# Substitutions in a minibinder against an HNH endonuclease

The target was an HNH endonuclease from Actinomycetes.

Target sequence: MNKRFCCESCQVCFNQELRRARKRGLPSQRINRAEVFARDNYTCHICLKSIEDKPVVDHLIPLALKDSPGHVWENVAAAHAYCNGSKGARVRPEDYDLYIRLSLGGSVCA

Starting binder sequence: SMSLEEHLFREARRVKAEAEAEGKSKMQIFLRVRQALIAKVFEVNGRRLSPAQIDEGARLIMKALEEVVG

Structure prediction before any mutation:
């Protein structure tokens, strides 16, 4: 009951992704949404433009994929809600590249 | 001395062969190789990478994954 009033863009709804990763047997960490947005300087990793309102956190390599790194710092990035919806459950070469760059200590725009 | 590219390709082949001997699926092999190559970049270049080292490392890891694992 309580969950049906949570929006997908809030920290409470985002914490549900932790449980989804655990249920799939994937690595999982507590991740603060605000820290992801600050890391990415509010830049959408999909279109590479600034996010001026209501950013969301996207999994670079979706949790639905067997080889997903899981709900971990290096596998999340800021996005427009619209861009995230457009990408869906697909993974792009750019998403694999960004995961590797973040794992090496890089950033969205570097 | 061996280039970063040579280190990464050698490591990719080593880890792939090891995972195959363990009976791992192609997807499991891919994941293991990817993580091993990330670790190898730090081993070769140190733990604090410059932007140029990150660019080169990421490019070479992606190249090795495509060419060795497929």
């Amino acid at each position: 009951m309580n969950k049906r009033f949570c929006c997908e863009s809030c920290q409470v709804c985002f914490n549900q992704e932790l449980r989804r990763a655990r249920k799939r047997g994937l690595p999982s960490q507590r991740i603060n949404r605000a820290e992801v947005f600050a890391r990415d300087n509010y830049t959408c990793h999909i279109c590479l433009k600034s996010i001026e309102d209501k950013p969301v956190v996207d999994h670079l390599i979706p949790l639905a994929l067997k080889d997903s790194p899981g709900h971990v710092w290096e596998n999340v990035a800021a996005a427009h809600a619209y861009c995230n919806g457009s990408k869906g459950a697909r993974v792009r070469p750019e998403d694999y590249d960004l995961y590797i760059r973040l794992s090496l200590g890089g950033s969205v725009c570097a | 001395s061996m280039s970063l590219e040579e280190h990464l390709f050698r490591e990719a082949r080593r880890v792939k062969a090891e995972a195959e001997a363990e009976g791992k699926s192609k997807m499991q092999i891919f994941l293991r190789v990817r993580q091993a190559l990330i670790a190898k970049v730090f081993e070769v270049n140190g733990r604090r990478l410059s932007p140029a080292q990150i660019d080169e490392g990421a490019r070479l890891i992606m190249k090795a994954l495509e060419e060795v694992v497929g």

All structures and all changes in binding described here were computed, not measured.

## 1. Binder positions 38, 49 and 55

The first step, p.Ile38Thr/p.Leu49Ser/p.Asp55Glu, was predicted to bind far worse than the starting design, which remained the current lead. Ile38 had rested against target Ser103, Leu49 against target Leu104, and Asp55 had formed a salt bridge with target Arg101. The variant had no reliable placement on the target. Exchanging greasy side chains for small polar ones may have weakened the packing, though no single substitution could be blamed.

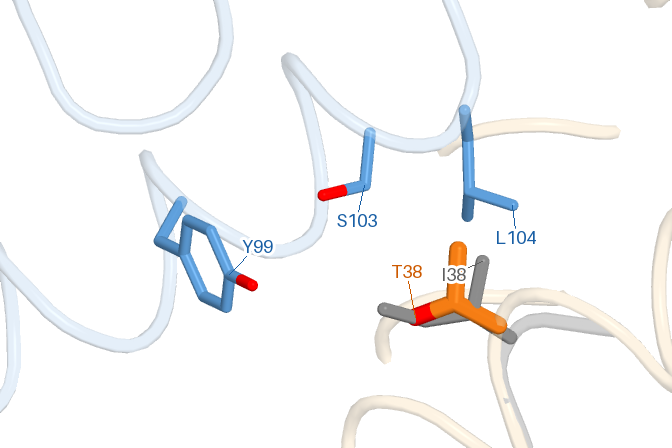
The site of p.Ile38Thr near target Tyr99, Ser103 and Leu104, with the old side chain in gray, the new in orange and target residues in blue, as in all close-ups. Only one of the repeated predictions is pictured each time, with dashes for its possible hydrogen bonds; some don't hold up in repeat predictions, and the text doesn't count them.

## 2. Binder positions 34, 42 and 49

With p.Arg34His/p.Phe42Glu/p.Leu49Gln, predicted binding was far worse, and the design was dropped. Arg34 had hydrogen-bonded to the backbone of target Asp67 and lain against target Tyr99, while Phe42 and Leu49 had covered target Leu104. No dependable complex emerged. Charged and polar groups would be poor partners for that leucine, a plausible part of the loss.

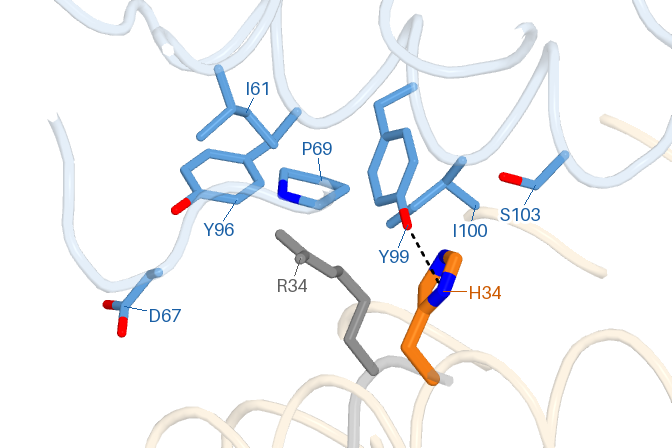
The site of p.Arg34His, with target Asp67, Tyr96, Tyr99 and Ile100.

## 3. Binder position 34

On its own, p.Arg34Trp was predicted to bind far worse and was not kept. The indole touched target Ile61, Tyr96, Tyr99 and Ile100, but the arginine's bond to the Asp67 backbone disappeared, as did the one from binder Gln35 to Tyr99. The surroundings were largely hydrophobic, so the ring's bulk and rigidity were likelier problems than its greasiness.

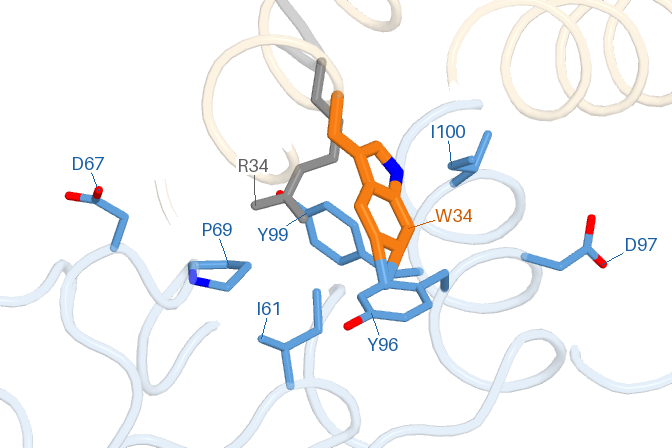
The p.Arg34Trp substitution among target Ile61, Tyr96, Tyr99 and Ile100.

## 4. Binder positions 28 and 34

The pair p.Gln28Asn/p.Arg34His also left the starting design in place, being predicted to bind far worse. Asn28 settled against target Asp67, which Gln28 had only grazed. His34 met target Tyr99 and Ile100 without bonding to the Asp67 backbone. Binder Leu31 and Ile38 picked up contacts with target Pro69 and Leu104, respectively, to no net benefit. A ring at position 34 was again suspect, although it was not tested alone here.

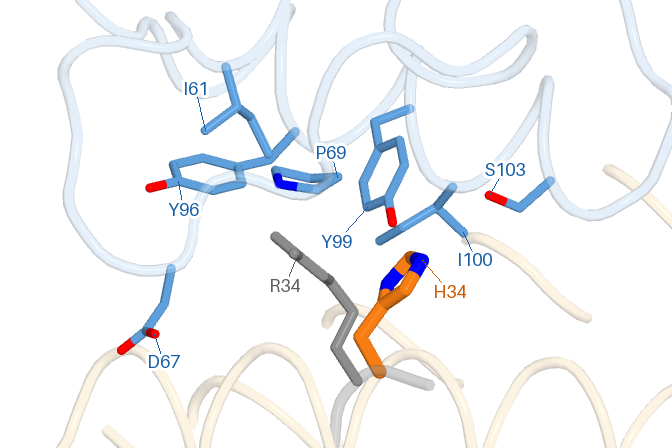
The p.Arg34His substitution beside target Asp67, Tyr99 and Ile100.

## 5. Binder position 35

The single substitution p.Gln35Tyr was predicted to bind better and became the current lead. Gln35, in the binder's second helix, had hydrogen-bonded to target Tyr99, whereas Tyr35 held no consistent contact with the target in this model. The contacts therefore did not explain the gain, but the glutamine's bond was evidently dispensable.

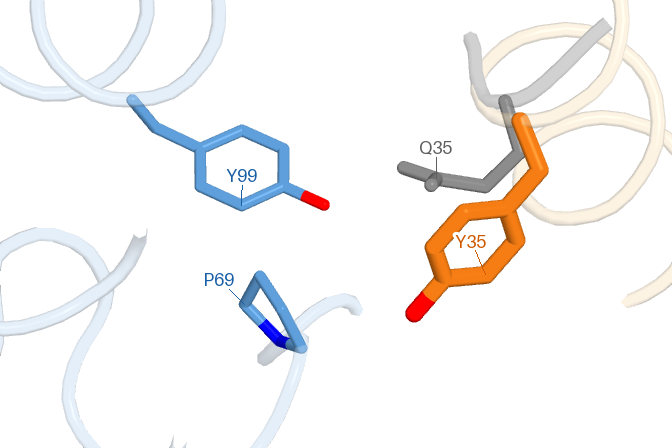
The p.Gln35Tyr substitution near target Pro69 and Tyr99.

## 6. Binder positions 31 and 58

Predicted binding was far worse for p.Leu31Glu/p.Ala58Leu, which was set aside. Glu31 stayed against target Asp67, bringing like charges together. In the third helix, Leu58 pressed on target Asp97, Ile100 and Arg101, which the alanine had only brushed. Binder Met27 left target Lys66 and Asp67, and binder Arg34 lost its backbone bond. Repulsion, crowding or both may have pushed the binder off this target loop.

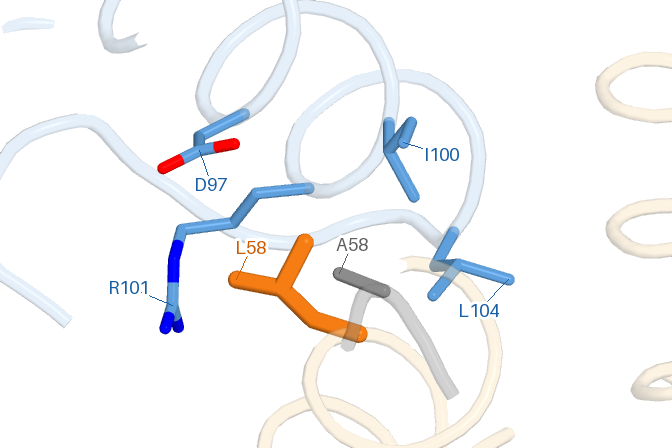
The p.Ala58Leu substitution facing target Asp97, Ile100, Arg101 and Leu104.

## 7. Binder positions 30, 34 and 54

The variant p.Phe30Tyr/p.Arg34Asn/p.Ile54Glu was predicted to bind about as well as the current lead and did not replace it. The binder shifted: position 30 moved from target Asp67 to Tyr96, Asn34 met target Ile100, and Glu54 kept target Leu104 while trading Arg101 and Gly106 for Gly105. Binder Gln28 now hydrogen-bonded to Asp67, perhaps making up for the bond lost with Arg34. The arginine was thus replaceable, at least in this combination.

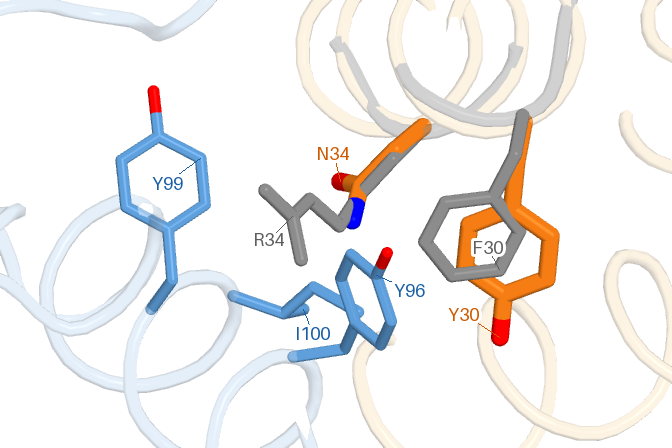
The p.Arg34Asn/p.Phe30Tyr substitutions near target Tyr96, Tyr99 and Ile100, with the old binder laid onto the new pose.

## 8. Binder position 54

Introduced alone, p.Ile54Lys was predicted to bind far worse and was discarded. Ile54 had nestled against target Arg101, Leu104 and Gly106, and with lysine the binder could not be placed with confidence. Since glutamate had been accommodated in step 7, lost hydrophobicity seemed an incomplete explanation. A positive charge beside Arg101 was the more likely difficulty.

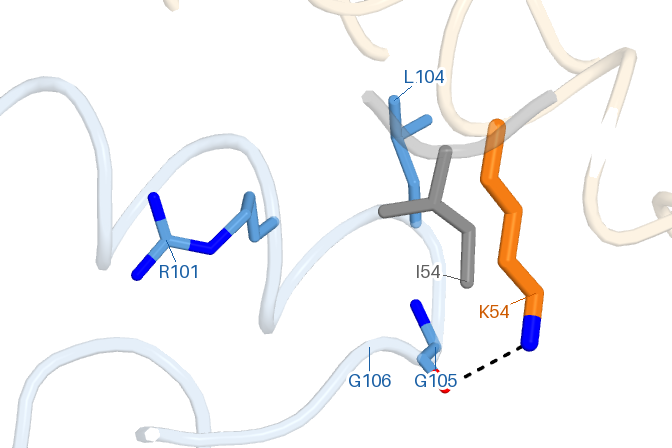
The site of p.Ile54Lys, with target Arg101, Leu104, Gly105 and Gly106.

## 9. Binder position 42

The substitution p.Phe42His was predicted to bind far worse than the current lead, which stood. Histidine still touched target Leu104, but at the other end of the interface binder Met27 lost target Lys66 and binder Arg34 lost its bond to the Asp67 backbone. The smaller, more polar ring probably covered the leucine less well: keeping a contact did not guarantee its quality.

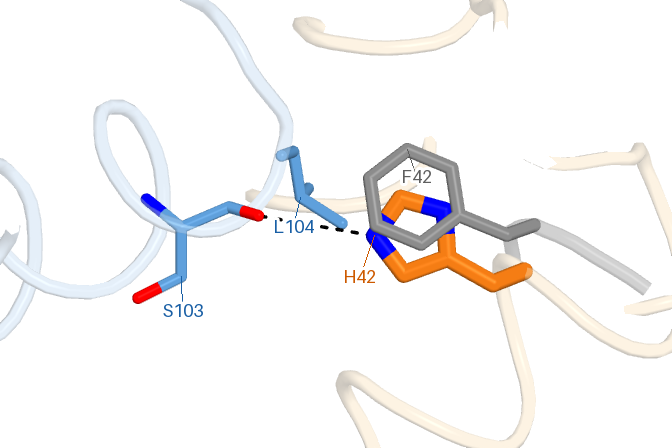
The p.Phe42His substitution beside target Ser103 and Leu104.

## 10. Binder positions 27, 35 and 62

Combining p.Met27Arg/p.Tyr35Trp/p.Met62Asn gave worse predicted binding, so none was retained. Arg27 hydrogen-bonded to the backbone of target Lys66 but no longer touched Asp67, and Trp35, like the tyrosine, had no lasting contact. Asn62 bonded to target Asp97 in place of the methionine's packing against target Tyr96 and Ile100. The new hydrogen bonds may have been poor payment for that nonpolar cover.

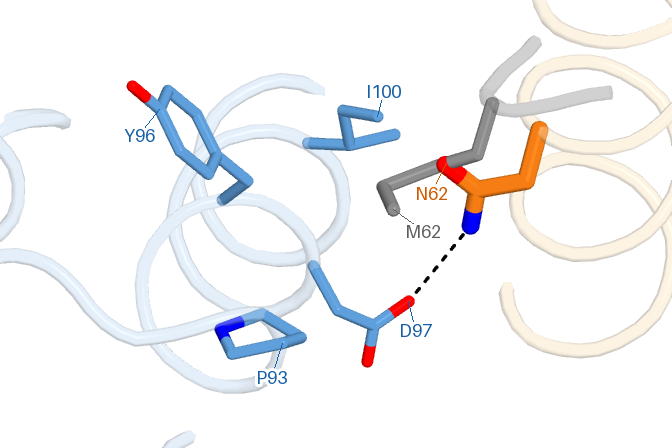
The p.Met62Asn substitution near target Pro93, Tyr96, Asp97 and Ile100.

## 11. Binder positions 49, 54 and 62

Predicted binding was essentially unchanged by p.Leu49Met/p.Ile54Val/p.Met62Ile, and the current lead stayed. Met49, in a binder loop, still covered target Leu104, and Val54 preserved the isoleucine's contacts. Ile62 kept target Ile100 while exchanging Tyr96 for Asp97. These sites appeared to accept some variation in shape when the side chains remained hydrophobic.

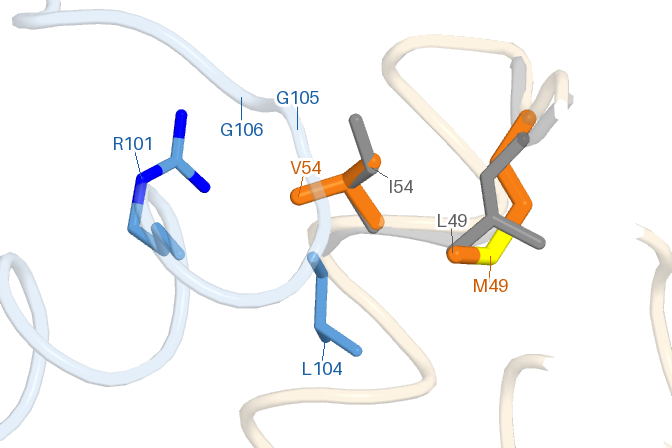
The p.Ile54Val/p.Leu49Met substitutions around target Arg101, Leu104, Gly105 and Gly106.

## 12. Binder positions 35, 38 and 55

The design carrying p.Tyr35Leu/p.Ile38Pro/p.Asp55Ala was predicted to bind far worse and went no further. No trustworthy binding arrangement was found. Proline, which lacks a backbone NH, probably disturbed the second helix where Ile38 had met target Ser103, and alanine could not sustain the salt bridge to target Arg101. The share of each substitution remained unknown.

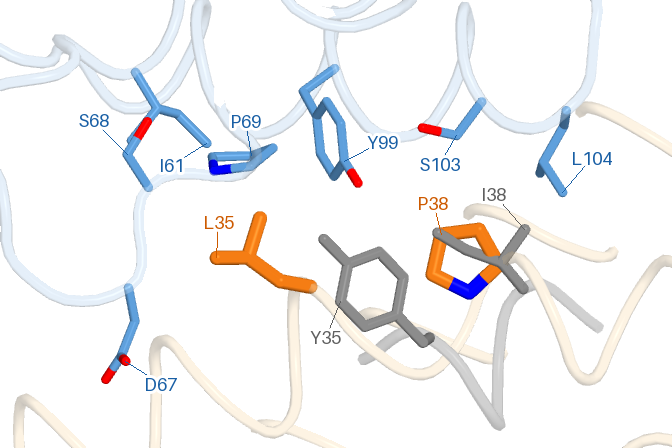
The sites of p.Ile38Pro/p.Tyr35Leu, with target Pro69, Tyr99, Ser103 and Leu104.

## 13. Binder positions 38, 49 and 61

For p.Ile38Val/p.Leu49Met/p.Ile61Val, predicted binding was far worse, and the current lead was kept. Val38 touched target Ser103 and now Leu104, Met49 stayed on Leu104, and Val61 stayed on target Ile100. Yet the binder moved: its Arg34 switched its hydrogen bond from target Asp67 to Tyr99, and its Ile54 left target Arg101. Because Met49 had been tolerated in step 11, suspicion fell on the valines, which may have underfilled the interface.

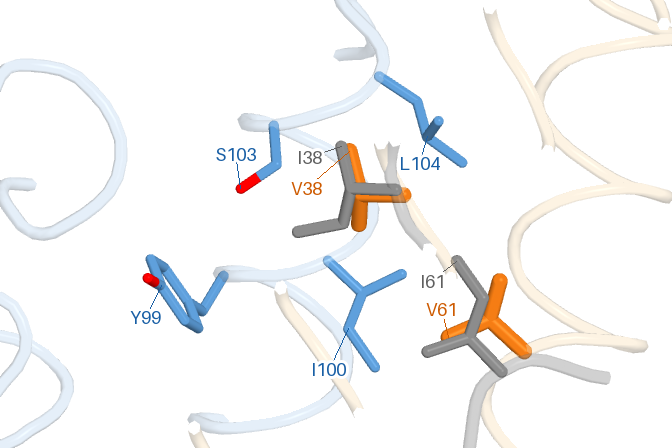
The p.Ile38Val/p.Ile61Val substitutions facing target Tyr99, Ile100, Ser103 and Leu104.

## 14. Binder positions 49 and 54

The substitutions p.Leu49Glu/p.Ile54His were predicted to bind far worse and were not carried forward. Both original side chains had lain against target Leu104, and without them the model offered no convincing complex. Serine, glutamine and glutamate at position 49 had now each accompanied such a loss, suggesting a need for nonpolar bulk, although none had been tried alone.

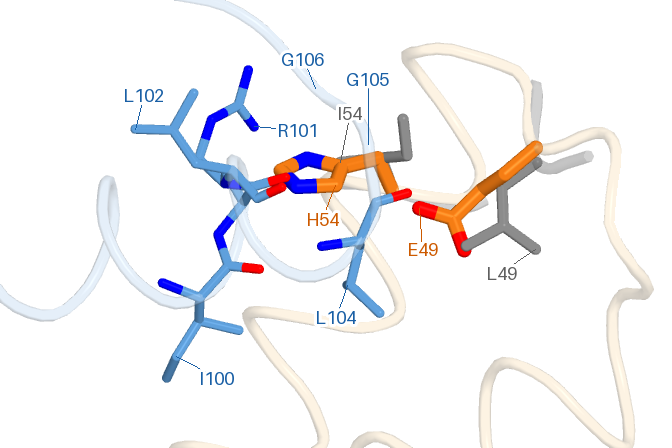
The p.Ile54His/p.Leu49Glu substitutions near target Arg101, Leu104 and Gly106, with the variant laid onto the earlier design's pose.

## 15. Binder positions 29, 31 and 34

With p.Ile29Thr/p.Leu31Gln/p.Arg34Met, the binder was predicted to bind better and became the current lead. Position 29 had no persistent target contact before or after. Gln31 hydrogen-bonded to the backbone of target Lys66 and Asp67, where leucine had simply touched Asp67. Met34 gave up the arginine's bond and lay across target Tyr96, Tyr99 and Ile100.

Meanwhile binder Gln28 bonded to Asp67, binder Phe30 reached Tyr96, and binder Met27 left the target loop. Flexible methionine plausibly fitted the hydrophobic patch better than the rings tried earlier, but its contribution was not isolated.

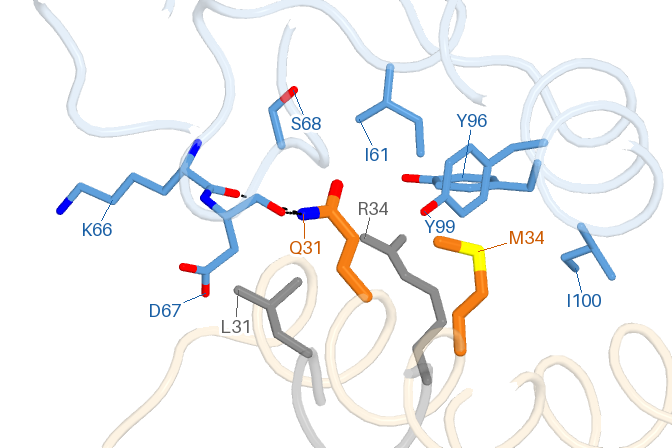
The p.Arg34Met/p.Leu31Gln substitutions with target Lys66, Asp67, Tyr96, Tyr99 and Ile100.

## 16. Binder positions 27 and 31

The pair p.Met27Gln/p.Gln31Leu was predicted to bind better and took over as the current lead. Met27 had only skimmed target Tyr96, whereas Gln27 hydrogen-bonded to it and leaned on target Leu65. The restored Leu31 surrendered the glutamine's backbone bonds and packed against target Ile61 and Asp67. Either change could have supplied the gain, but those bonds were evidently not essential.

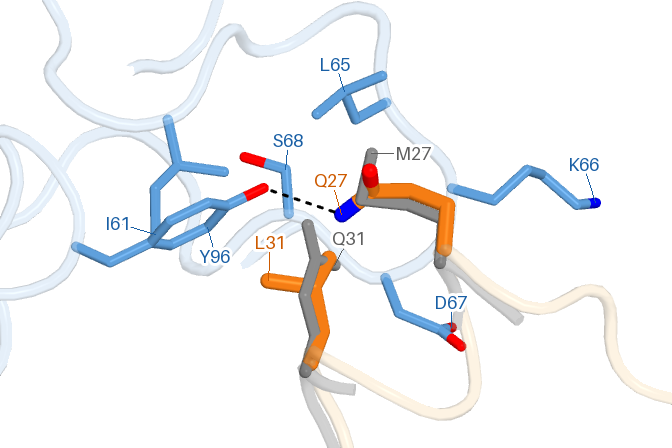
The p.Gln31Leu/p.Met27Gln substitutions near target Ile61, Leu65, Asp67 and Tyr96.

## 17. Binder positions 31 and 58

The variant p.Leu31Asn/p.Ala58Asn was predicted to bind worse and was not adopted. Asn31 exchanged the leucine's packing for a bond to the backbone of target Lys66. Asn58 bonded to the backbone and side chain of target Asp97 and touched target Ile100, leaving the alanine's contact with Arg101. Elsewhere, binder Gln27 lost target Leu65, Gln28 its bond to target Asp67, and Met62 its contact with target Pro93. As in step 6, a larger residue at position 58 may have disturbed the fit, though position 31 changed both times.

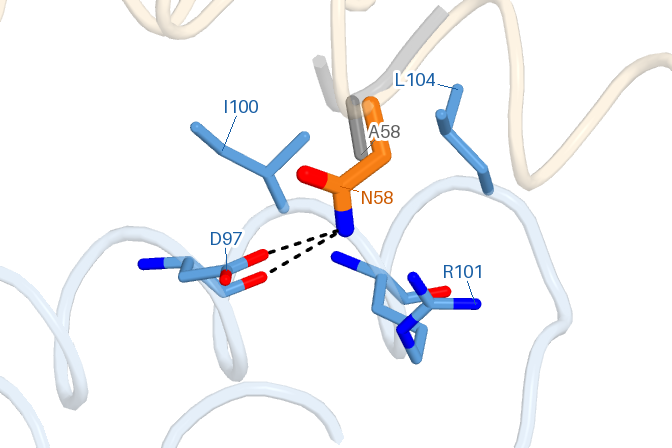
The p.Ala58Asn substitution facing target Asp97, Ile100, Arg101 and Leu104.

## The final design

The design from step 16 was the best overall, predicted to bind far better than the start, with a confidently modelled interface. Its net changes were p.Met27Gln/p.Ile29Thr/p.Arg34Met/p.Gln35Tyr.

Final binder sequence: SMSLEEHLFREARRVKAEAEAEGKSKQQTFLRVMYALIAKVFEVNGRRLSPAQIDEGARLIMKALEEVVG

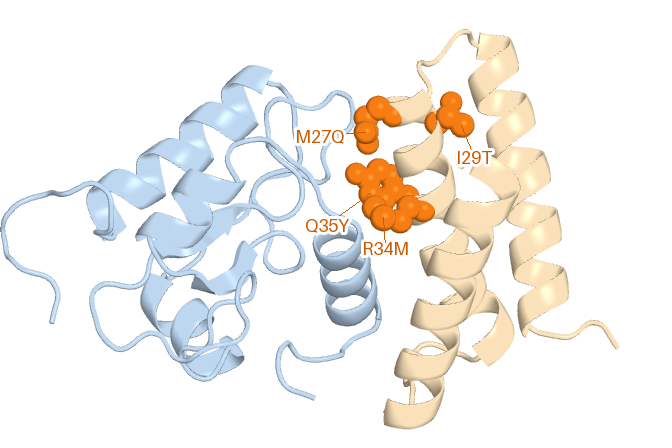
The final complex, with the target in pale blue, the binder in pale orange and the side chains that differ from the start as orange spheres.

## What the predictions favored

The predictions favored hydrophobic cover for the target helix bearing Tyr96, Tyr99, Ile100 and Leu104. Binder Val41, Phe42, Leu49 and Ile54 surrounded Leu104, while Met34, Ile38, Ile61 and Met62 covered Ile100 and Phe30 met Tyr96. Positions 49, 54 and 62 accepted similar nonpolar residues, and position 58 did best as a small alanine.

Polar groups served around this core. Binder Asp55 paired with target Arg101, and Gln27 bonded to target Tyr96. Target Asp67 received a hydrogen bond from binder Gln28 and a salt bridge from Arg32, with Leu31 packed alongside. In the final model, binder Tyr35 also bonded to the Asp67 backbone and lay against target Pro69 and Tyr99, suiting an aromatic side chain with a polar tip.

The clearest things to avoid, each predicted to weaken binding on its own, were tryptophan at binder position 34, histidine at 42 and lysine at 54. Evidence from combinations also argued against polar residues at 49, proline at 38, shortening both 38 and 61, enlarging 58 and placing an acid at 31. Overall, the predictions favored well-fitted packing over added hydrogen bonds that displaced it.